A nanobody against the RNAP delta factor of Syntrophomonadaceae

The target is the RNA polymerase (RNAP) delta factor from Syntrophomonadaceae, or possibly one domain of it: MVEKKSEADWAIQILQEKKQPLFCWDLVEEILKRMKREVNTRNMASVYTQLNLDNRLYHVKDGYWDIKIR

The starting binder is a nanobody of 117 residues: DVQLVESGGGVVQPGGSLRLSCVASGYPVSDLPMGWYRQAPGKEREKVAHISISGGTVYADSAKGRFTISRDESKNTVYLQMNSLRPEDTAAYYCRAYRVDLFLSYWGQGTLVTVSS

In silico complex, binder last:
């Protein structure tokens, strides 16, 4: 079975690489770039929604996000 | 609808200080997450500092202890105080504001900082 990397999977990888929480905007923008998707309002809203649904991620404070288990 | 104008850049000797200003219009800075970015020649633009609506601040490792982001709501302005400047701080510095509710962000035109003896 071939599984492609989801928005949340990319978020996990990016946060692991940066080794710190990221502001939601920066995180979502980077996800779109990694997925080779256009950075526009519609796509950012879609990614943001997907991140809110994933239980491996949480809102730290002030719009910053991190992974629950480092 | 949000307009940002940076100022305060210039040429300074190593060890010197500069204060950059970012005047916003069209929206109150008290309701905007805002940040400072910089781009040195041949490098990607990087975030240097961020100030949240609550007033919390976050800095890149390269800026910690030397740079301070602050906000003056009465002047609708965000500042970057840069102390102990080094040649590697030479870059164009840009102010950014976020309208997260609209998934829009805004950039200023940039202000050039040159640290040279």
């Amino acid at each position: 079975m071939v599984e492609k990397k989801s928005e949340a999977d990319w978020a996990i990888q990016i946060l692991q690489e940066k080794k710190q929480p990221l502001f939601c905007w920066d995180l979502v923008e980077e996800i779109l770039k990694r997925m080779k998707r256009e950075v526009n309002t519609r796509n950012m809203a879609s990614v943001y929604t997907q991140l809110n649904l994933d239980n491996r991620l949480y809102h730290v404070k002030d719009g910053y996000w991190d992974i629950k288990i480092r | 609808d949000v307009q940002l104008v940076e100022s305060g850049g210039g040429v300074v000797q190593p060890g010197g200080s500069l204060r950059l200003s970012c005047v916003a219009s069209g929206y109150p800075v008290s309701d905007l997450p805002m940040g400072w970015y910089r781009q040195a020649p041949g490098k990607e633009r990087e975030k240097v500092a961020h100030i949240s609506i609550s007033g919390g601040t976050v800095y890149a490792d390269s800026a910690k202890g030397r740079f301070t982001i602050s906000r003056d709501e009465s002047k609708n302005t965000v500042y970057l105080q840069m102390n102990s400047l080094r040649p590697e701080d030479t870059a164009a510095y840009y102010c950014r504001a976020y309208r997260v509710d609209l998934f829009l962000s805004y950039w200023g035109q940039g202000t050039l900082v040159t640290v040279s003896s």

Residues are numbered sequentially along each chain, without an antibody numbering scheme. All structures and binding effects described here come from prediction, not measurement.

The site on the target combines an aromatic surface, formed by Phe23, Trp25 and Tyr64, with the acids Asp26 and Glu29 on a helix and Asp62 in a loop. The nanobody's second complementarity-determining region, CDR2, meets Asp62 and Tyr64, while its framework residues Tyr37 and Lys47 engage the target's Asp26. Its CDR3 covers Phe23, Trp25 and Glu29 and reaches the target helix bearing Thr41, Met44 and Ala45.

When V58F is introduced into the starting design, predicted binding improves. In CDR2, Val58 touches only the target's Tyr64, whereas phenylalanine extends to Lys61 and Asp62 as well. The broader coverage probably outweighs the loss, elsewhere, of a backbone hydrogen bond between binder Phe103 and target Thr41. V58F is kept.

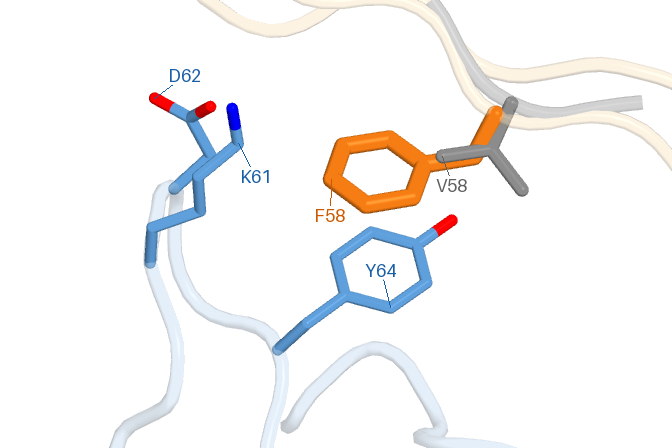
V58F beside target Lys61, Asp62 and Tyr64, with the old side chain in gray, the new one in orange and target residues in blue. Each close-up shows one of several predicted models, with close polar atoms joined by dashes; the text goes by what most predictions agree on, which may be fewer bonds.

Once F103L is added, the nanobody is predicted to become a weaker binder. Phe103 in CDR3 rests against target Trp25, Thr41, Met44, Ala45 and Tyr48. The smaller leucine no longer reaches Met44 or Tyr48, which likely accounts for the decline, and Phe103 stays.

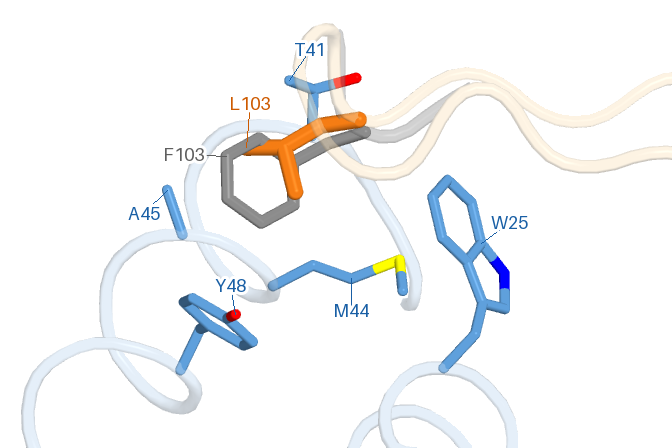
F103L among target Trp25, Thr41, Met44, Ala45 and Tyr48.

Following P33D and Y98W together, the modelled complex is more stable. In CDR1, Asp33 lies against target Phe23 as proline did. In CDR3, Trp98 retains the tyrosine's contacts with target Phe23 and Trp25, and its larger ring adds Met44. Binder Tyr37 also settles against target Asp26, while binder Val100, Phe103 and Ser105 draw away from target Phe23, Tyr48 and Trp25, respectively. Neither mutation can be credited alone, and both are carried forward.

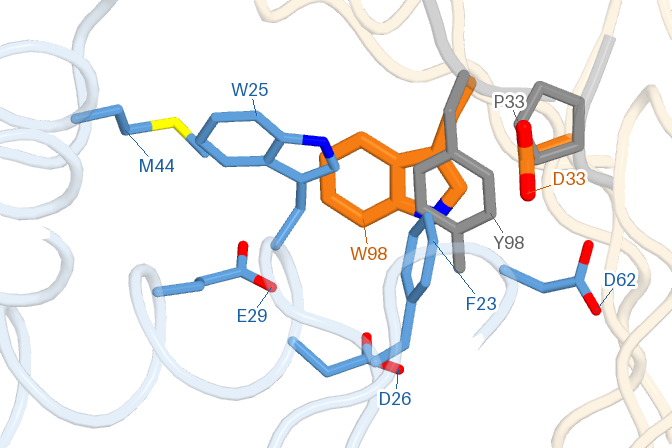
Y98W and P33D with target Phe23, Trp25, Asp26, Glu29, Met44 and Asp62.

With V100T in place, predicted binding is about the same as for the best design so far. Threonine resembles valine in shape and leans on target Trp25 from CDR3 just as valine does. Its hydroxyl brings no evident advantage, and valine is retained.

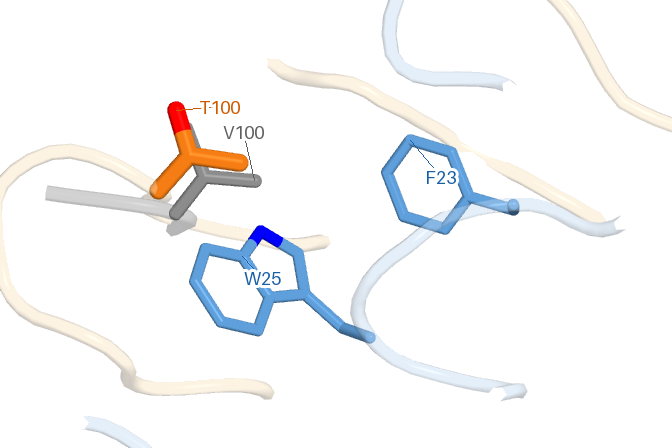
V100T near target Phe23 and Trp25.

When G56F is introduced, computed binding holds steady. Gly56 in CDR2 only grazes target Asp62, and phenylalanine lies against both Lys61 and Asp62. However, binder Phe58 gives up those same residues and picks up target Pro21. One ring seems merely to take over from the other, and the mutation is not kept.

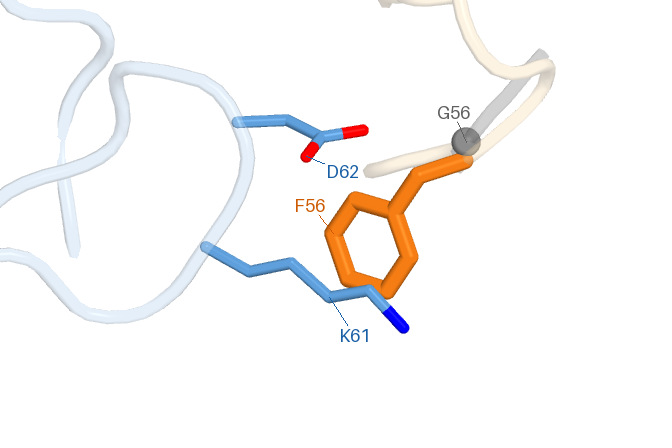
G56F beside target Lys61 and Asp62.

Once S52P and L102I are introduced, the nanobody is expected to bind more weakly. Proline in CDR2 still touches target Asp62 but cannot donate the hydrogen bond that Ser52 made to it. Residue 102 in CDR3 hardly reaches target Thr41 in either form. Elsewhere, binder Tyr37 loses target Asp26 and binder Phe58 loses target Lys61, although the binder's His50 and Phe103 gain contacts. The lost hydrogen bonds are a plausible cause, but the trial does not separate the mutations. Both are dropped.

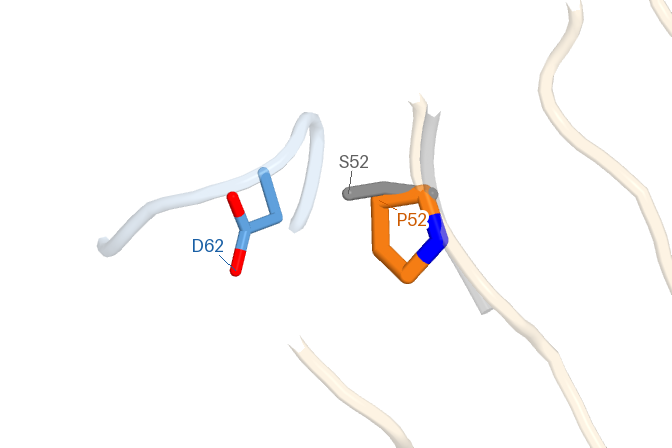
S52P beside target Asp62.

Following F58L, the predicted complex is far less stable. Leucine keeps target Tyr64 but falls short of Lys61 and Asp62, and a new hydrogen bond from binder Lys47 to Tyr64 does not compensate. Together with the original valine, this suggests that the position needs the reach of a ring as well as hydrophobicity. Phe58 stays.

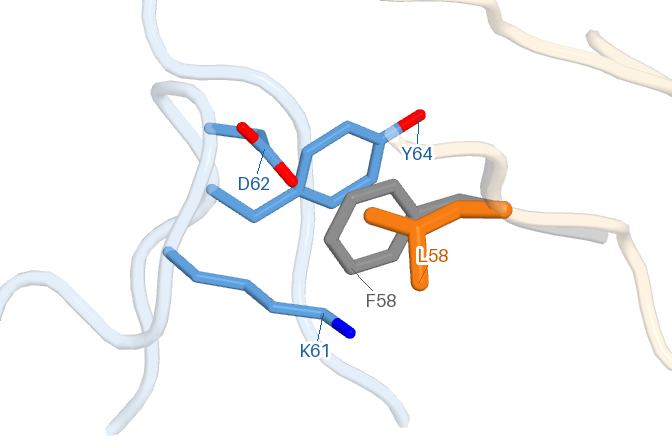
F58L with target Lys61, Asp62 and Tyr64.

With D33Q in place, modelled binding is weaker than for the best design so far. Both side chains sit against target Phe23, so the contacts do not explain the difference. The binder keeps Asp33.

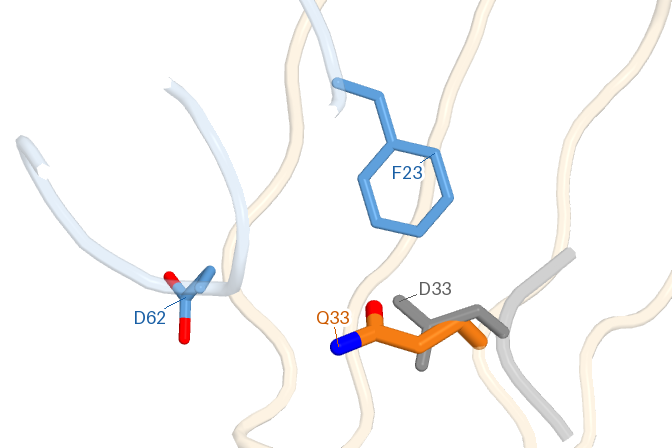
D33Q near target Phe23 and Asp62.

When R96I is introduced, predicted binding declines sharply. Arg96 in CDR3 forms salt bridges with target Asp26 and Glu29, whereas the short, nonpolar isoleucine makes no lasting contact. Contacts elsewhere shift in both directions, including new hydrogen bonds from binder Lys47 and His50 to target Tyr64, but these apparently cannot replace the charge pairing. The mutation is discarded.

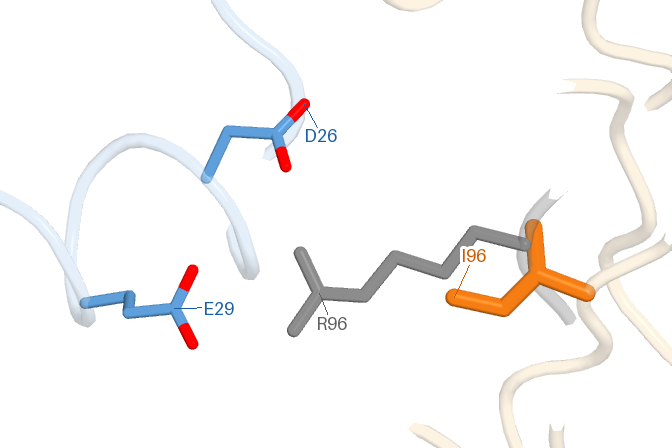
R96I opposite target Asp26 and Glu29.

Once R96E is introduced, the nanobody is predicted to become a far weaker binder. The variant cannot be placed on the target with confidence, so its contacts are unknown. A carboxylate where arginine met target Asp26 and Glu29 would presumably turn attraction into repulsion. Arg96 remains.

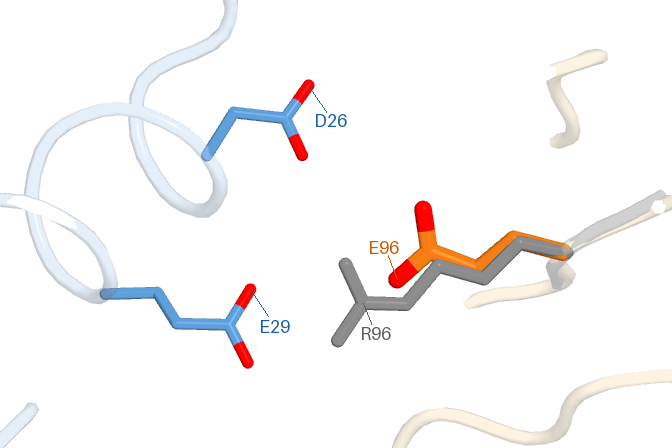
R96E, laid onto the earlier design's pose, with target Asp26 and Glu29.

Following F103L, now made in the design carrying Asp33 and Trp98, the modelled complex is more stable. Here Phe103 rests only on target Trp25, Thr41 and Ala45, all of which leucine preserves. Binder Trp98 gains contact with target Glu29, and binder Asp61 gains a backbone hydrogen bond to target Gln20, though binder Arg45 nears the like charge of target Lys33. The reversal of the earlier result may arise because Trp98 now covers target Met44, leaving the larger ring at 103 unnecessary. This variant becomes the best design so far.

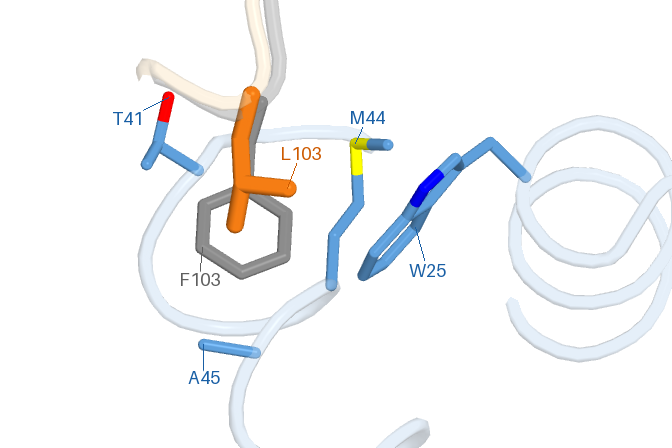
F103L among target Trp25, Thr41, Met44 and Ala45.

With G56S and V100T in place, predicted binding is about the same. Binder Ser56 forms a hydrogen bond to target Asp62, but binder Ser52 loses its own. Residue 100 now only brushes target Phe23 and Trp25, whether valine or threonine. Neither mutation is kept.

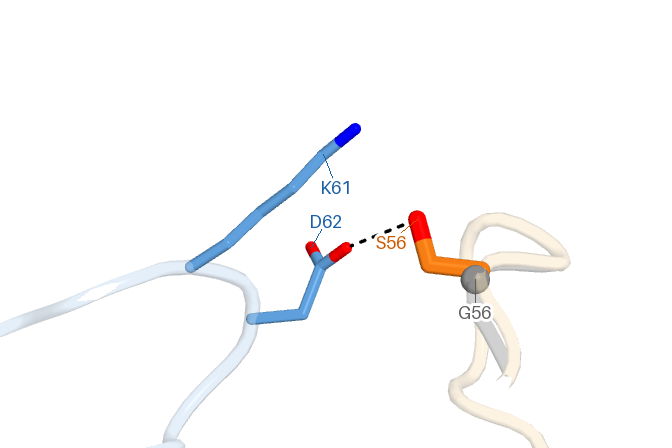
G56S beside target Lys61 and Asp62.

When G56S is introduced alone, computed binding again holds steady. Target Asp62 once more exchanges binder Ser52 for Ser56, so the swap does not depend on V100T. A hydrogen bond that displaces another appears to add nothing, and Gly56 stays.

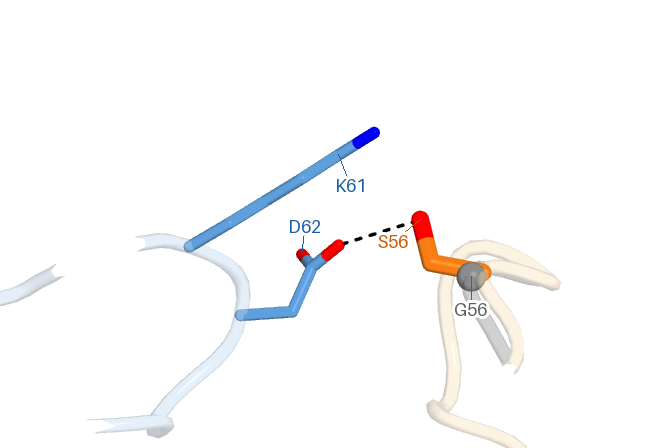
G56S on its own, with target Lys61 and Asp62.

Once R96S is introduced, the nanobody is expected to bind far more weakly. No reliable arrangement of the complex emerges. Serine is too short and lacks the charge to bridge target Asp26 and Glu29, which suggests that losing arginine is costly even without added repulsion. The mutation is dropped.

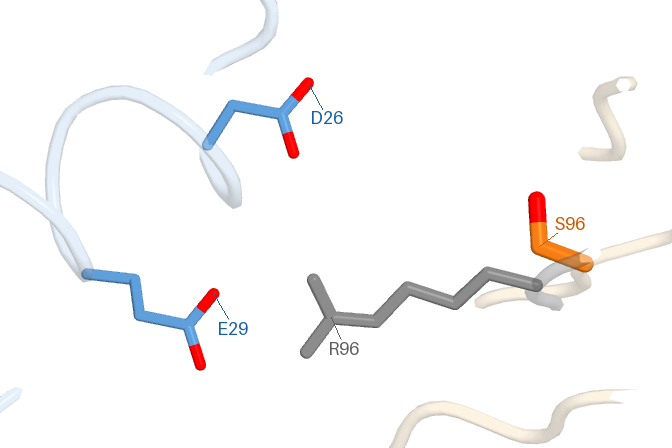
R96S with target Asp26 and Glu29.

Following V100Y, the predicted complex is far less stable. Where valine only skims target Phe23 and Trp25, tyrosine presses on Trp25, but binder Trp98 loses target Glu29 and Met44. Since the smaller threonine is tolerated, the bulky ring probably disturbs the seating of Trp98. Val100 is retained.

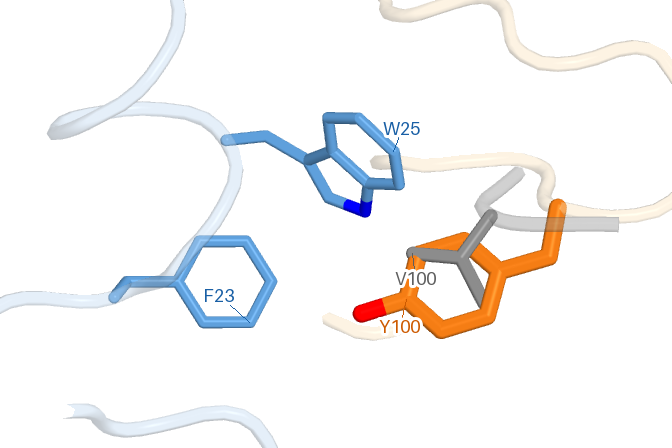
V100Y near target Phe23 and Trp25.

With G56K in place, modelled binding is weaker than for the best design so far. Lysine lies against target Asp62, which glycine scarcely touches, yet forms no salt bridge. Because phenylalanine and serine were both tolerated, a positive charge near target Lys61 is a likelier cause than size, although the contacts show no such repulsion. Glycine is kept.

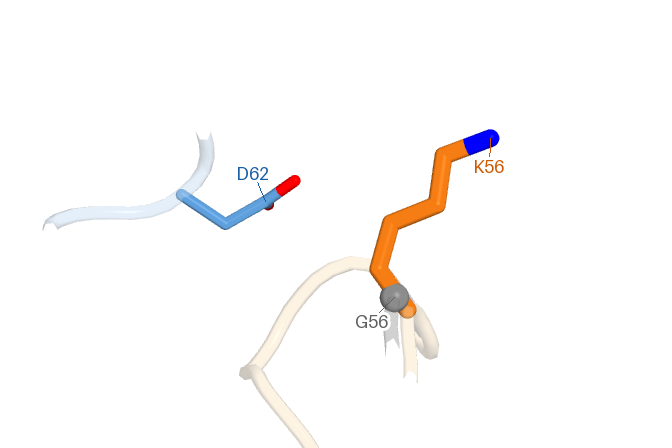
G56K beside target Asp62.

When Y59D is introduced, predicted binding holds steady. Tyr59 in CDR2 makes only glancing contact with target Gln20, and aspartate makes none that persists. Binder Arg45 is no longer close to target Lys33, with no evident net benefit. The position seems peripheral, and the mutation is not adopted.

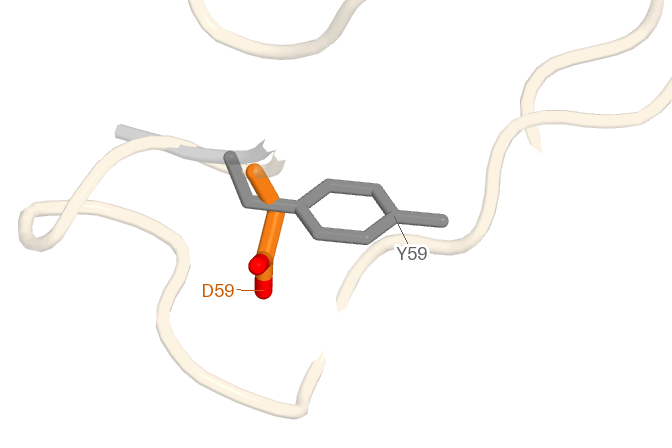
Y59D, with no target residue close enough to be drawn.

Once R96N is introduced, the nanobody is predicted to become a far weaker binder. Asparagine loses the salt bridges to target Asp26 and Glu29 and finds no stable partner. Packing also lapses between binder Tyr37 and target Asp26, and between binder Leu103 and target Ala45. Polarity without length or charge appears insufficient, and Arg96 stays.

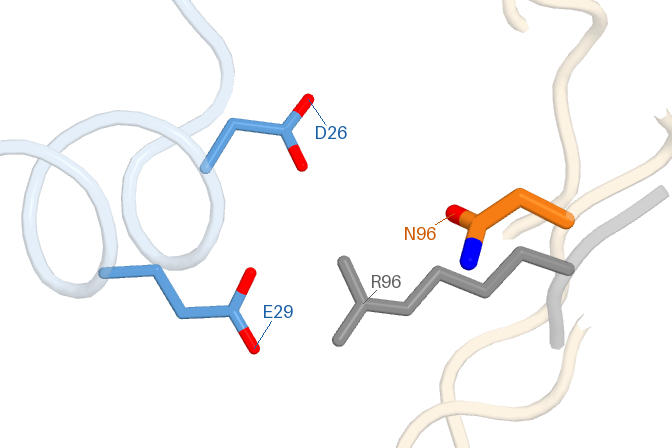
R96N opposite target Asp26 and Glu29.

The best design overall carries P33D, V58F, Y98W and F103L. It is predicted to bind far better than the starting nanobody, and its interface is modelled with confidence.

Its sequence is: DVQLVESGGGVVQPGGSLRLSCVASGYPVSDLDMGWYRQAPGKEREKVAHISISGGTFYADSAKGRFTISRDESKNTVYLQMNSLRPEDTAAYYCRAWRVDLLLSYWGQGTLVTVSS

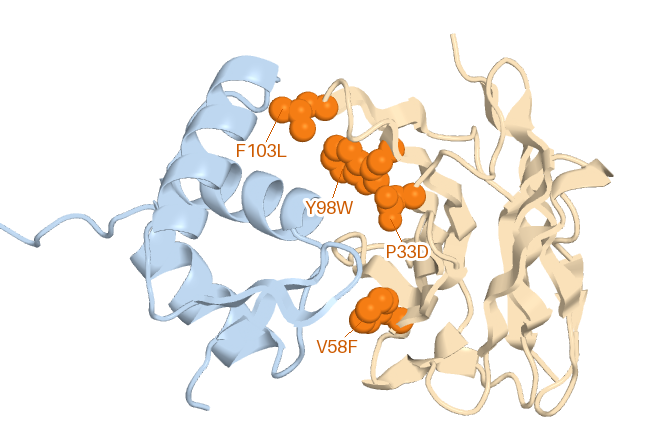
The whole final complex, with the target in pale blue, the binder in pale orange and the side chains changed by P33D, V58F, Y98W and F103L as orange spheres.

The predictions favor a binder that answers the target's Asp26 and Glu29 with a long, positively charged side chain. Arg96 fills this role, alongside framework Tyr37 and Lys47, and its nonpolar, neutral polar and acidic replacements all carry a large predicted cost. They also favor an aromatic ring at binder position 58, spanning target Lys61, Asp62 and Tyr64, with the small hydroxyl side chains of binder Ser52 and Ser54 in place against Asp62.

Over target Phe23, Trp25 and Met44, the favored binder pairs Asp33 with Trp98, and leucine is preferred to phenylalanine at 103 only in that setting. Binder position 100 is best left small, and position 56 gains nothing from the side chains tried. The changes to avoid are a bulky ring at 100, lysine at 56, glutamine at 33 and possibly proline at 52. On this surface, a new contact has to be weighed against whatever it displaces.